# Minibinder variants against a Pseudoxanthomonas MobA-like protein

The target is a MobA-like NTP transferase domain-containing protein from Pseudoxanthomonas.

Target sequence: MTREWRAVLLAGGRSSRMGTEKAALPWGDGTLLKHMRTLLLAAGANDVVVSGNHPQFDGIPDGMPDTGPMGALAQLAPRLQDGTWMVVPVDMPLLSADLLQALLATDAACACVEDHPLPMVLRIDARVRAVMDEIGACEERARSLRALQARLQARCMPAPPWRAALRNCNTPEAWSALRAMR

Starting binder sequence: SKPYKRKDLTPFEQRVAERELRELKELYARQERRYAASGRTDPGLAAPLENLAELIRQYADALQ

Computed backbone of the complex, before any changes:
């Protein structure tokens, strides 16, 4: 019996190295955002909540621009029901179902891959929500996914099996190279 | 990042890494044919080979 889980797709903000919004980059016959949302649904997500100003996907705009992924997550928290969430960045087009299932197989409140704060499993309950609120209220220097993960004693999986799945497109060269690997 | 060896991975993680390595080698061979067919002059075809080679080295190292 498949356990229910939902996804948050962090699609807001700009990459300074790209000069534009990564979510809108071409991928396949659409955009990177569309690809990532389709990927998560195909992997078994019961719903995908999109962060960022993307009306065609009912995206939830950032209240404070450039607050980072922890800031975006904290703004979303009141809209996230208790349960299992996979938090995913928009810039990992090669993300695999095996990696998502490995993360979901952990029983920890929070899990991620070594040295990669995303993708992250987050099992939201009243305690986890309180920690998200505390970290979200911190000043910028302390408002990080790493701080959240430290407070939640996140389980970290070894990186080497997942290096291909965790490749991101932070530069035009990286994006072009990843497209060619399809 | 930590240096990992085969013994530091679970059997499932080892199988994932082995499958990824095999698939990357197959993809490298296909992309190398494309690059050769272009006369080895297209930077858009050369960059994927460099990225694949680096991933292949990383996976091979982790499986030692």
């Amino acid at each position: 019996m498949t356990r229910e889980w939902r996804a948050v797709l962090l699609a807001g903000g700009r990459s300074s190295r790209m000069g534009t919004e990564k979510a809108a980059l071409p991928w396949g016959d659409g955009t990177l955002l569309k690809h990532m949302r389709t990927l998560l649904l195909a992997a078994g997500a019961n719903d995908v909540v999109v962060s960022g100003n993307h009306p065609q996907f009912d995206g939830i705009p950032d209240g404070m621009p450039d607050t980072g992924p922890m800031g975006a997550l904290a703004q979303l928290a009141p809209r996230l029901q208790d349960g299992t969430w996979m938090v995913v960045p928009v810039d990992m087009p090669l993300l695999s179902a095996d990696l998502l299932q490995a993360l979901l197989a952990t029983d920890a409140a929070c899990a991620c891959v070594e040295d990669h704060p995303l993708p992250m499993v987050l099992r939201i309950d009243a305690r986890v929500r309180a920690v998200m609120d505390e970290i979200g209220a911190c000043e910028e220097r302390a408002r990080s996914l790493r701080a959240l993960q430290a407070r939640l004693q996140a389980r970290c999986m070894p990186a080497p099996p997942w290096r291909a799945a965790l490749r991101n497109c932070n530069t035009p060269e990286a994006w072009s190279a990843l497209r060619a690997m399809r | 990042s930590k240096p990992y060896k085969r013994k530091d991975l679970t059997p499932f993680e080892q199988r994932v890494a082995e499958r990824e390595l095999r698939e990357l080698k197959e993809l490298y061979a296909r992309q190398e044919r494309r690059y050769a067919a272009s006369g080895r002059t297209d930077p858009g075809l050369a960059a994927p080979l460099e990225n694949l080679a680096e991933l292949i080295r990383q996976y091979a190292d982790a499986l030692q």

Every structure and every effect on binding described here is a computed prediction, not a measurement.

## Design 1

The starting binder, our first reference, is changed by P to A at position 48, in helix 2, where proline rests against target A180. What follows for predicted binding is enhancement, and this design becomes the reference.

Alanine keeps that contact and adds target M181, although binder L55 loses M181. Alanine probably suits the helix better, since proline cannot donate a backbone hydrogen bond.

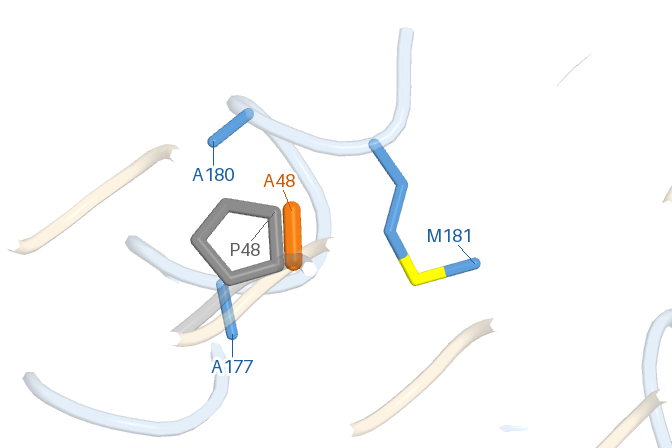
P to A at position 48 near target A177, A180 and M181, with the old side chain gray, the new one orange and target residues blue. Each close-up shows one of several predicted models, with close polar atoms joined by dashes; a bond that most other predictions lack is treated as absent in the text.

## Design 2

The mutations are L to F at position 9 and N to M at position 51. The loop leucine contacts target P158 and P161, while the helix 2 asparagine hydrogen-bonds to target R167. The pair improves predicted binding and is carried forward.

F9 lies against target P160 and P161, and M51 reaches target R167, A177, L178 and M181. Methionine plausibly fills a largely nonpolar patch, but either mutation could account for the gain.

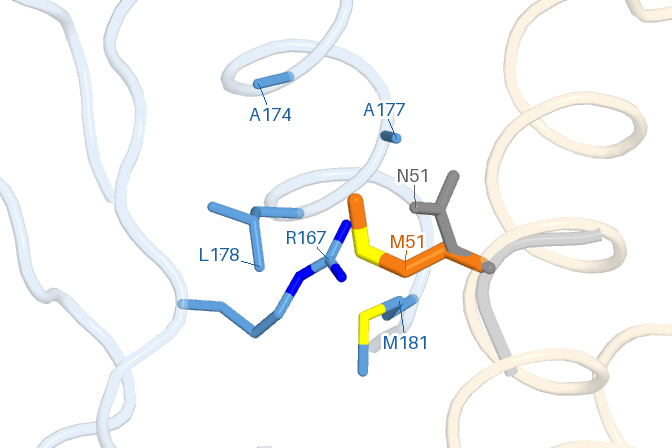
N to M at position 51, with target R167, A177, L178 and M181.

## Design 3

Here S to N at position 1 accompanies L to W at position 55. The terminal serine grazes target E114 and D115; the helix 2 leucine sits against target R163, A164 and R167. Predicted affinity is severely compromised, so the reference stands.

The binder can no longer be placed reliably. Tryptophan may be too bulky for leucine's space, though it is not tested alone.

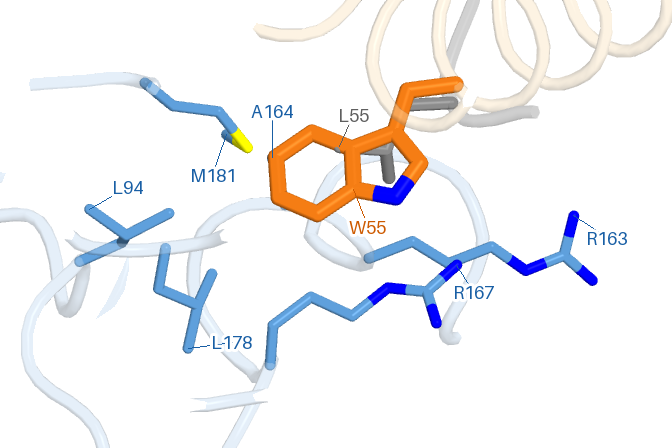
L to W at position 55, with target R163, A164, R167 and M181.

## Design 4

The mutation is Y to E at position 59, in helix 2. Tyrosine lies against target P161, R163 and A164 and hydrogen-bonds to their backbone. Relative to the reference, this design is predicted to bind far worse.

No dependable binding arrangement emerges. Glutamate probably cannot reproduce the ring's packing or reach, and its charge would be costly to bury.

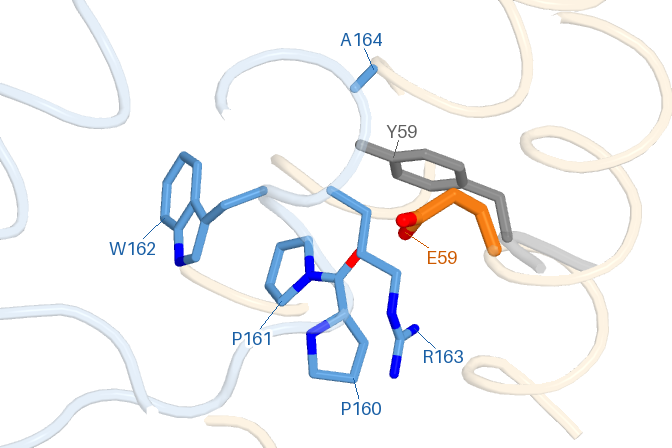
Y to E at position 59, with target P161, R163 and A164.

## Design 5

Next is A to Y at position 17, where the helix 1 alanine touches target P161. In the prediction, this seems to hurt binding badly.

The complex is too uncertain to read contacts from. A likely explanation is that the helix approaches the target loop too closely to admit a ring.

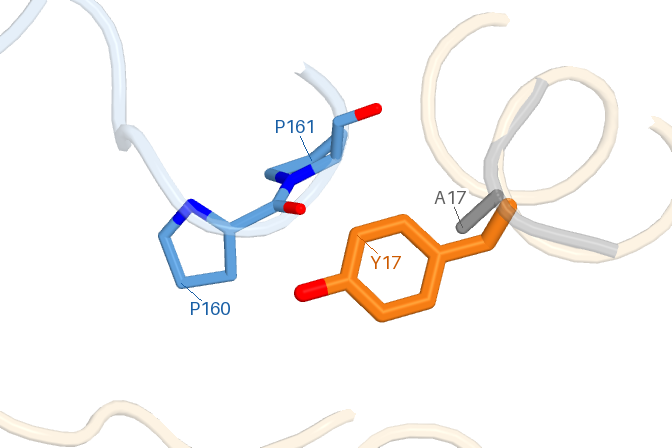
A to Y at position 17, with target P160 and P161.

## Design 6

Helix 1 receives E to V at position 13 and Q to Y at position 31. Glutamate contacts target P158 and P161; glutamine touches target M181 and hydrogen-bonds to the backbone of target A180. With both mutations, the modelled binder appears to bind much less tightly.

Its placement is unresolved. Valine's weaker helix preference or the loss of glutamine's hydrogen bond could be responsible.

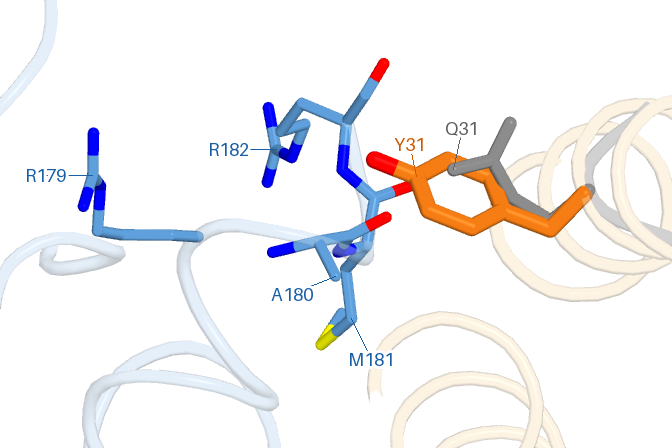
Q to Y at position 31, overlaid on the earlier design's pose, with target A180 and M181.

## Design 7

The binder is changed by F to K at position 12, in helix 1, where phenylalanine lies against target D98. What follows for predicted binding is a large impairment.

Lysine might seem a natural partner for aspartate, yet no trustworthy complex results. The ring's broad nonpolar surface may matter more here than a complementary charge.

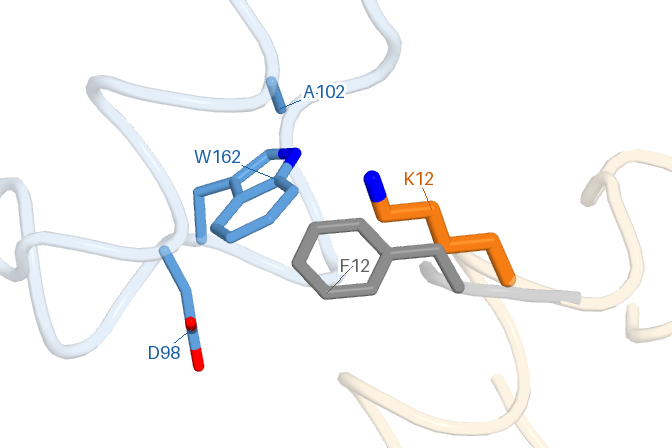
F to K at position 12, with target D98, A102 and W162.

## Design 8

This design combines E to W at position 13 with V to I at position 16, both in helix 1. Glutamate meets target P158 and P161, and valine meets target D98 and W162. The combination greatly weakens predicted binding.

W13 now contacts target A102, M157 and W162, I16 contacts target P161 and W162, and binder F12 loses target D98. The added bulk may shift the helix out of its fit.

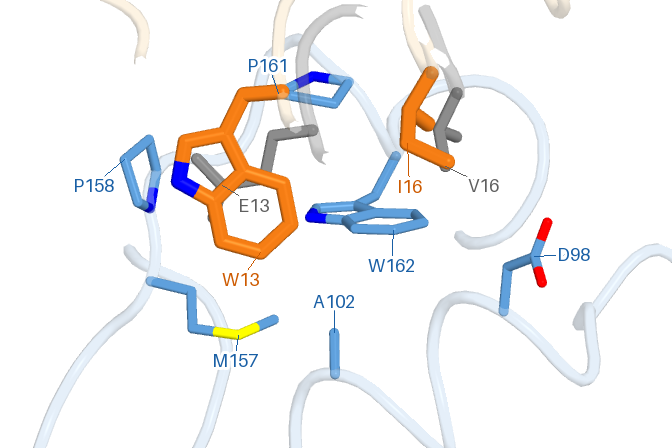
E to W at position 13 and V to I at position 16, with target D98, M157, P161 and W162.

## Design 9

Helix 2 receives A to I at position 48 and L to F at position 55. Alanine touches target A180 and M181, while leucine touches target R163, A164 and R167. Expected affinity is heavily compromised.

The prediction settles on no reliable placement. Both side chains grow, so crowding is plausible. That would fit design 3, although neither design isolates position 55.

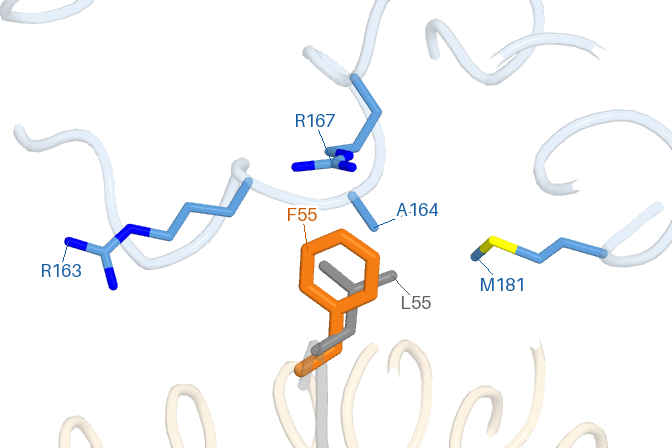
L to F at position 55, with target R163, A164, R167 and M181.

## Design 10

The mutations are D to P at position 8 and L to P at position 27. The loop aspartate has no lasting target contact; the helix 1 leucine meets target M181. Relative to the reference, the model suggests far worse binding.

P27 still touches target M181 and P8 stays clear, but binder Y4 loses target E114 and P158, and binder R6 approaches the like-charged target R163. A proline within helix 1 may distort it and displace the neighboring loop.

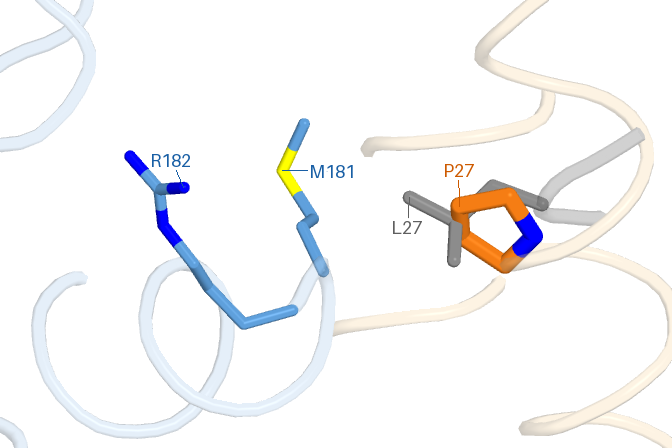
L to P at position 27, with target M181 and R182.

## Design 11

Here Y to H at position 4 accompanies R to Q at position 34. The loop tyrosine hydrogen-bonds to target E114 and lies against it, P158 and P160; the helix 1 arginine brushes target A180 and R182. The pair seems not to matter for predicted binding, and the reference stays.

H4 keeps the hydrogen bond and both proline contacts, suggesting that another polar ring can serve. Q34 makes no steady contact, and binder Q31 and A48 lose target M181.

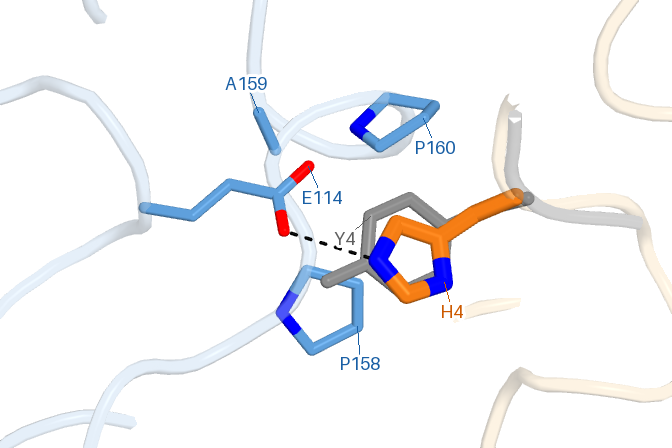
Y to H at position 4, with target E114, P158 and P160.

## Design 12

Helix 2 receives E to R at position 50 and E to Q at position 54. Neither glutamate consistently touches the target. With these mutations, the modelled binder appears to bind more tightly, and it becomes the reference.

R50 stays off the target and Q54 only skims target R167, so contacts do not explain the gain. A changed charge balance on the binder is one possibility.

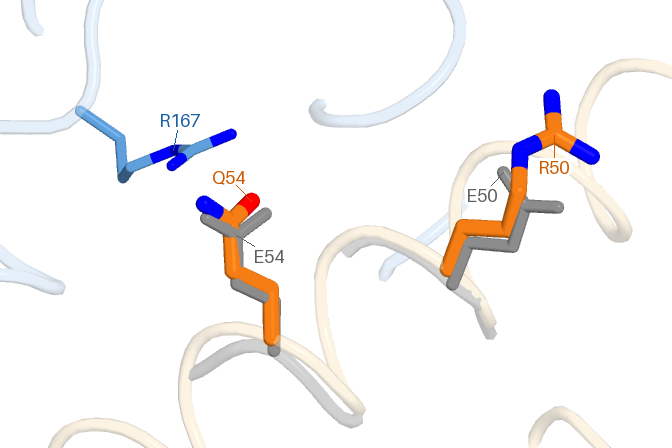
E to R at position 50 and E to Q at position 54, with target R167.

## Design 13

The binder is changed by R to Y at position 34, where arginine lightly touches target A180 and R182. What follows for computed binding is severe impairment.

Y34 finds no steady partner. Binder Q31 and A48 lose target M181, including Q31's hydrogen bond to its backbone, while binder R50 gains a salt bridge to target E173. Design 11 tolerates similar packing losses, so the cause remains unclear.

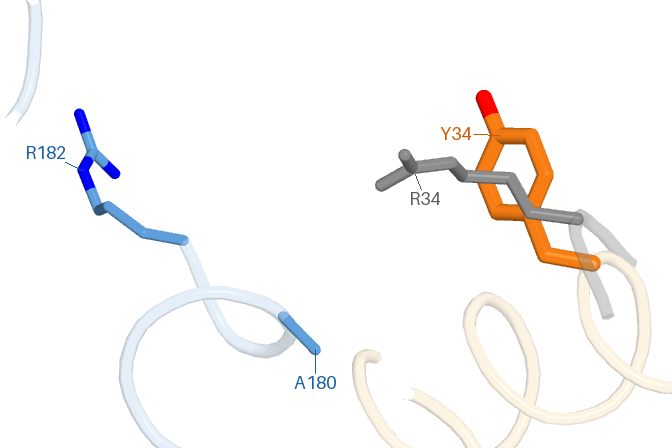
R to Y at position 34, with target A180 and R182.

## Design 14

The mutations are R to K at position 19 and Q to D at position 54. The helix 1 arginine forms a salt bridge with target D98; glutamine grazes target R167. The pair weakens predicted binding.

K19 keeps the bridge, D54 adds one to target R167, and binder Q58 gains a hydrogen bond to target R163. These contacts do not account for the decline, a reminder that extra polar pairings need not help.

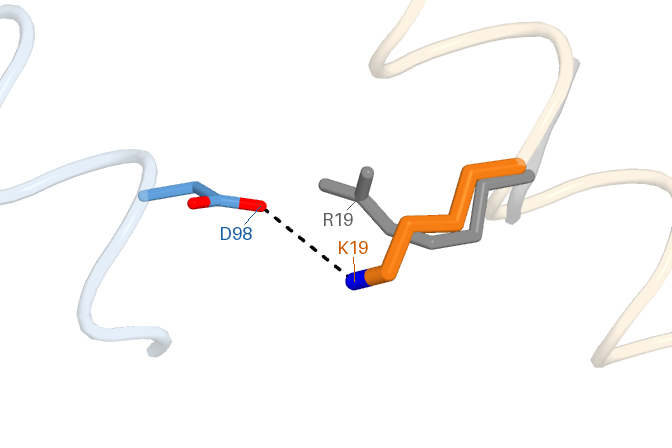
R to K at position 19, with target D98.

## Design 15

This design pairs Y to R at position 4 with Q to E at position 58. Tyrosine engages target E114, P158 and P160, and the helix 2 glutamine rests against target R163. Predicted affinity is compromised.

R4 has no lasting target contact, whereas E58 keeps target R163 and forms a salt bridge with target R167. Losing the ring may outweigh that bridge, though the mutations are not separated.

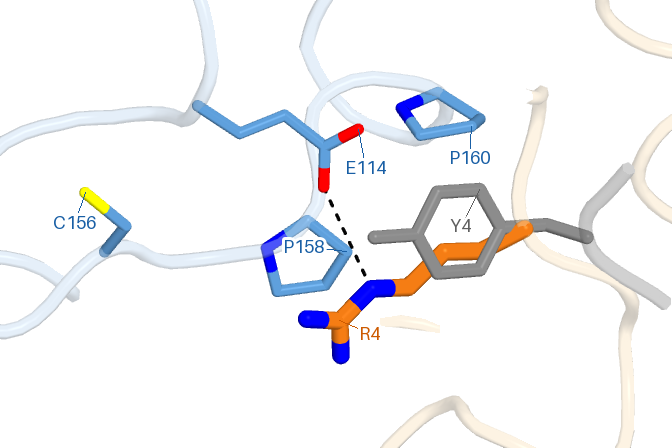
Y to R at position 4, with target E114, P158 and P160.

## Design 16

Here Y to F at position 4 accompanies M to E at position 51. Tyrosine hydrogen-bonds to target E114, and methionine contacts target R167, A177, L178 and M181. Relative to the reference, this design is expected to bind far worse.

Its bound position is uncertain. Phenylalanine lacks tyrosine's hydroxyl, and glutamate brings charge to a mostly nonpolar patch; either could contribute.

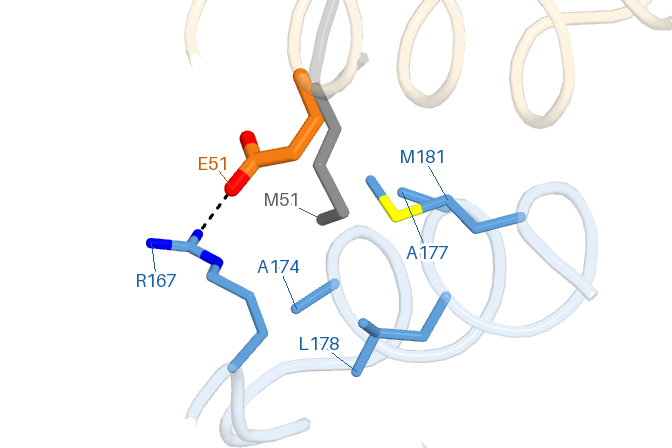
M to E at position 51, with target R167, A177, L178 and M181.

## What the target wants from a binder

Design 12 is the best overall, with predicted binding far better than the start. It carries L to F at position 9, P to A at position 48, E to R at position 50, N to M at position 51 and E to Q at position 54.

Final binder sequence: SKPYKRKDFTPFEQRVAERELRELKELYARQERRYAASGRTDPGLAAALRMLAQLIRQYADALQ

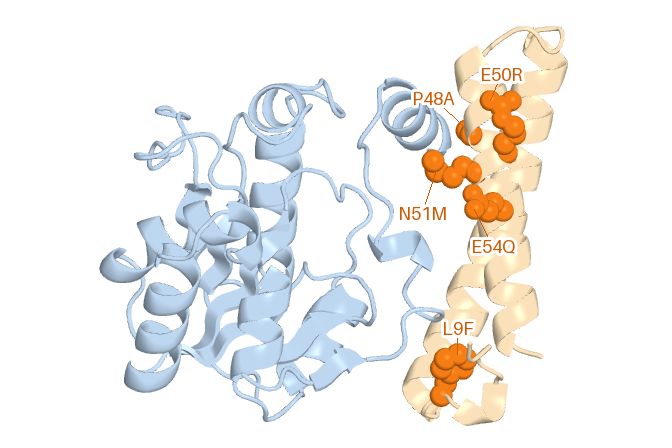
The whole final complex, with the target pale blue, the binder pale orange and side chains that differ from the start as orange spheres.

Along target P158 to A164, the predictions favor binder rings and a close fit: tyrosine at position 59, phenylalanine at 9, a hydrogen-bonding ring at 4 that reaches target E114, and a small residue at 17. Around target D98 and W162, they favor keeping binder F12, V16 and R19.

Against target A177 to M181, they favor nonpolar binder residues L27, A48, M51 and L52, with Q31 bonding to the target backbone. Binder R50 and Q54 are favored as a pair, for reasons the contacts leave open.

Single mutations argue against lysine at binder position 12, tyrosine at 17 or 34, proline at 48 and glutamate at 59. Paired mutations suggest, less firmly, avoiding extra bulk at 13, 48 and 55, proline within helix 1, and charge at 4 or 51.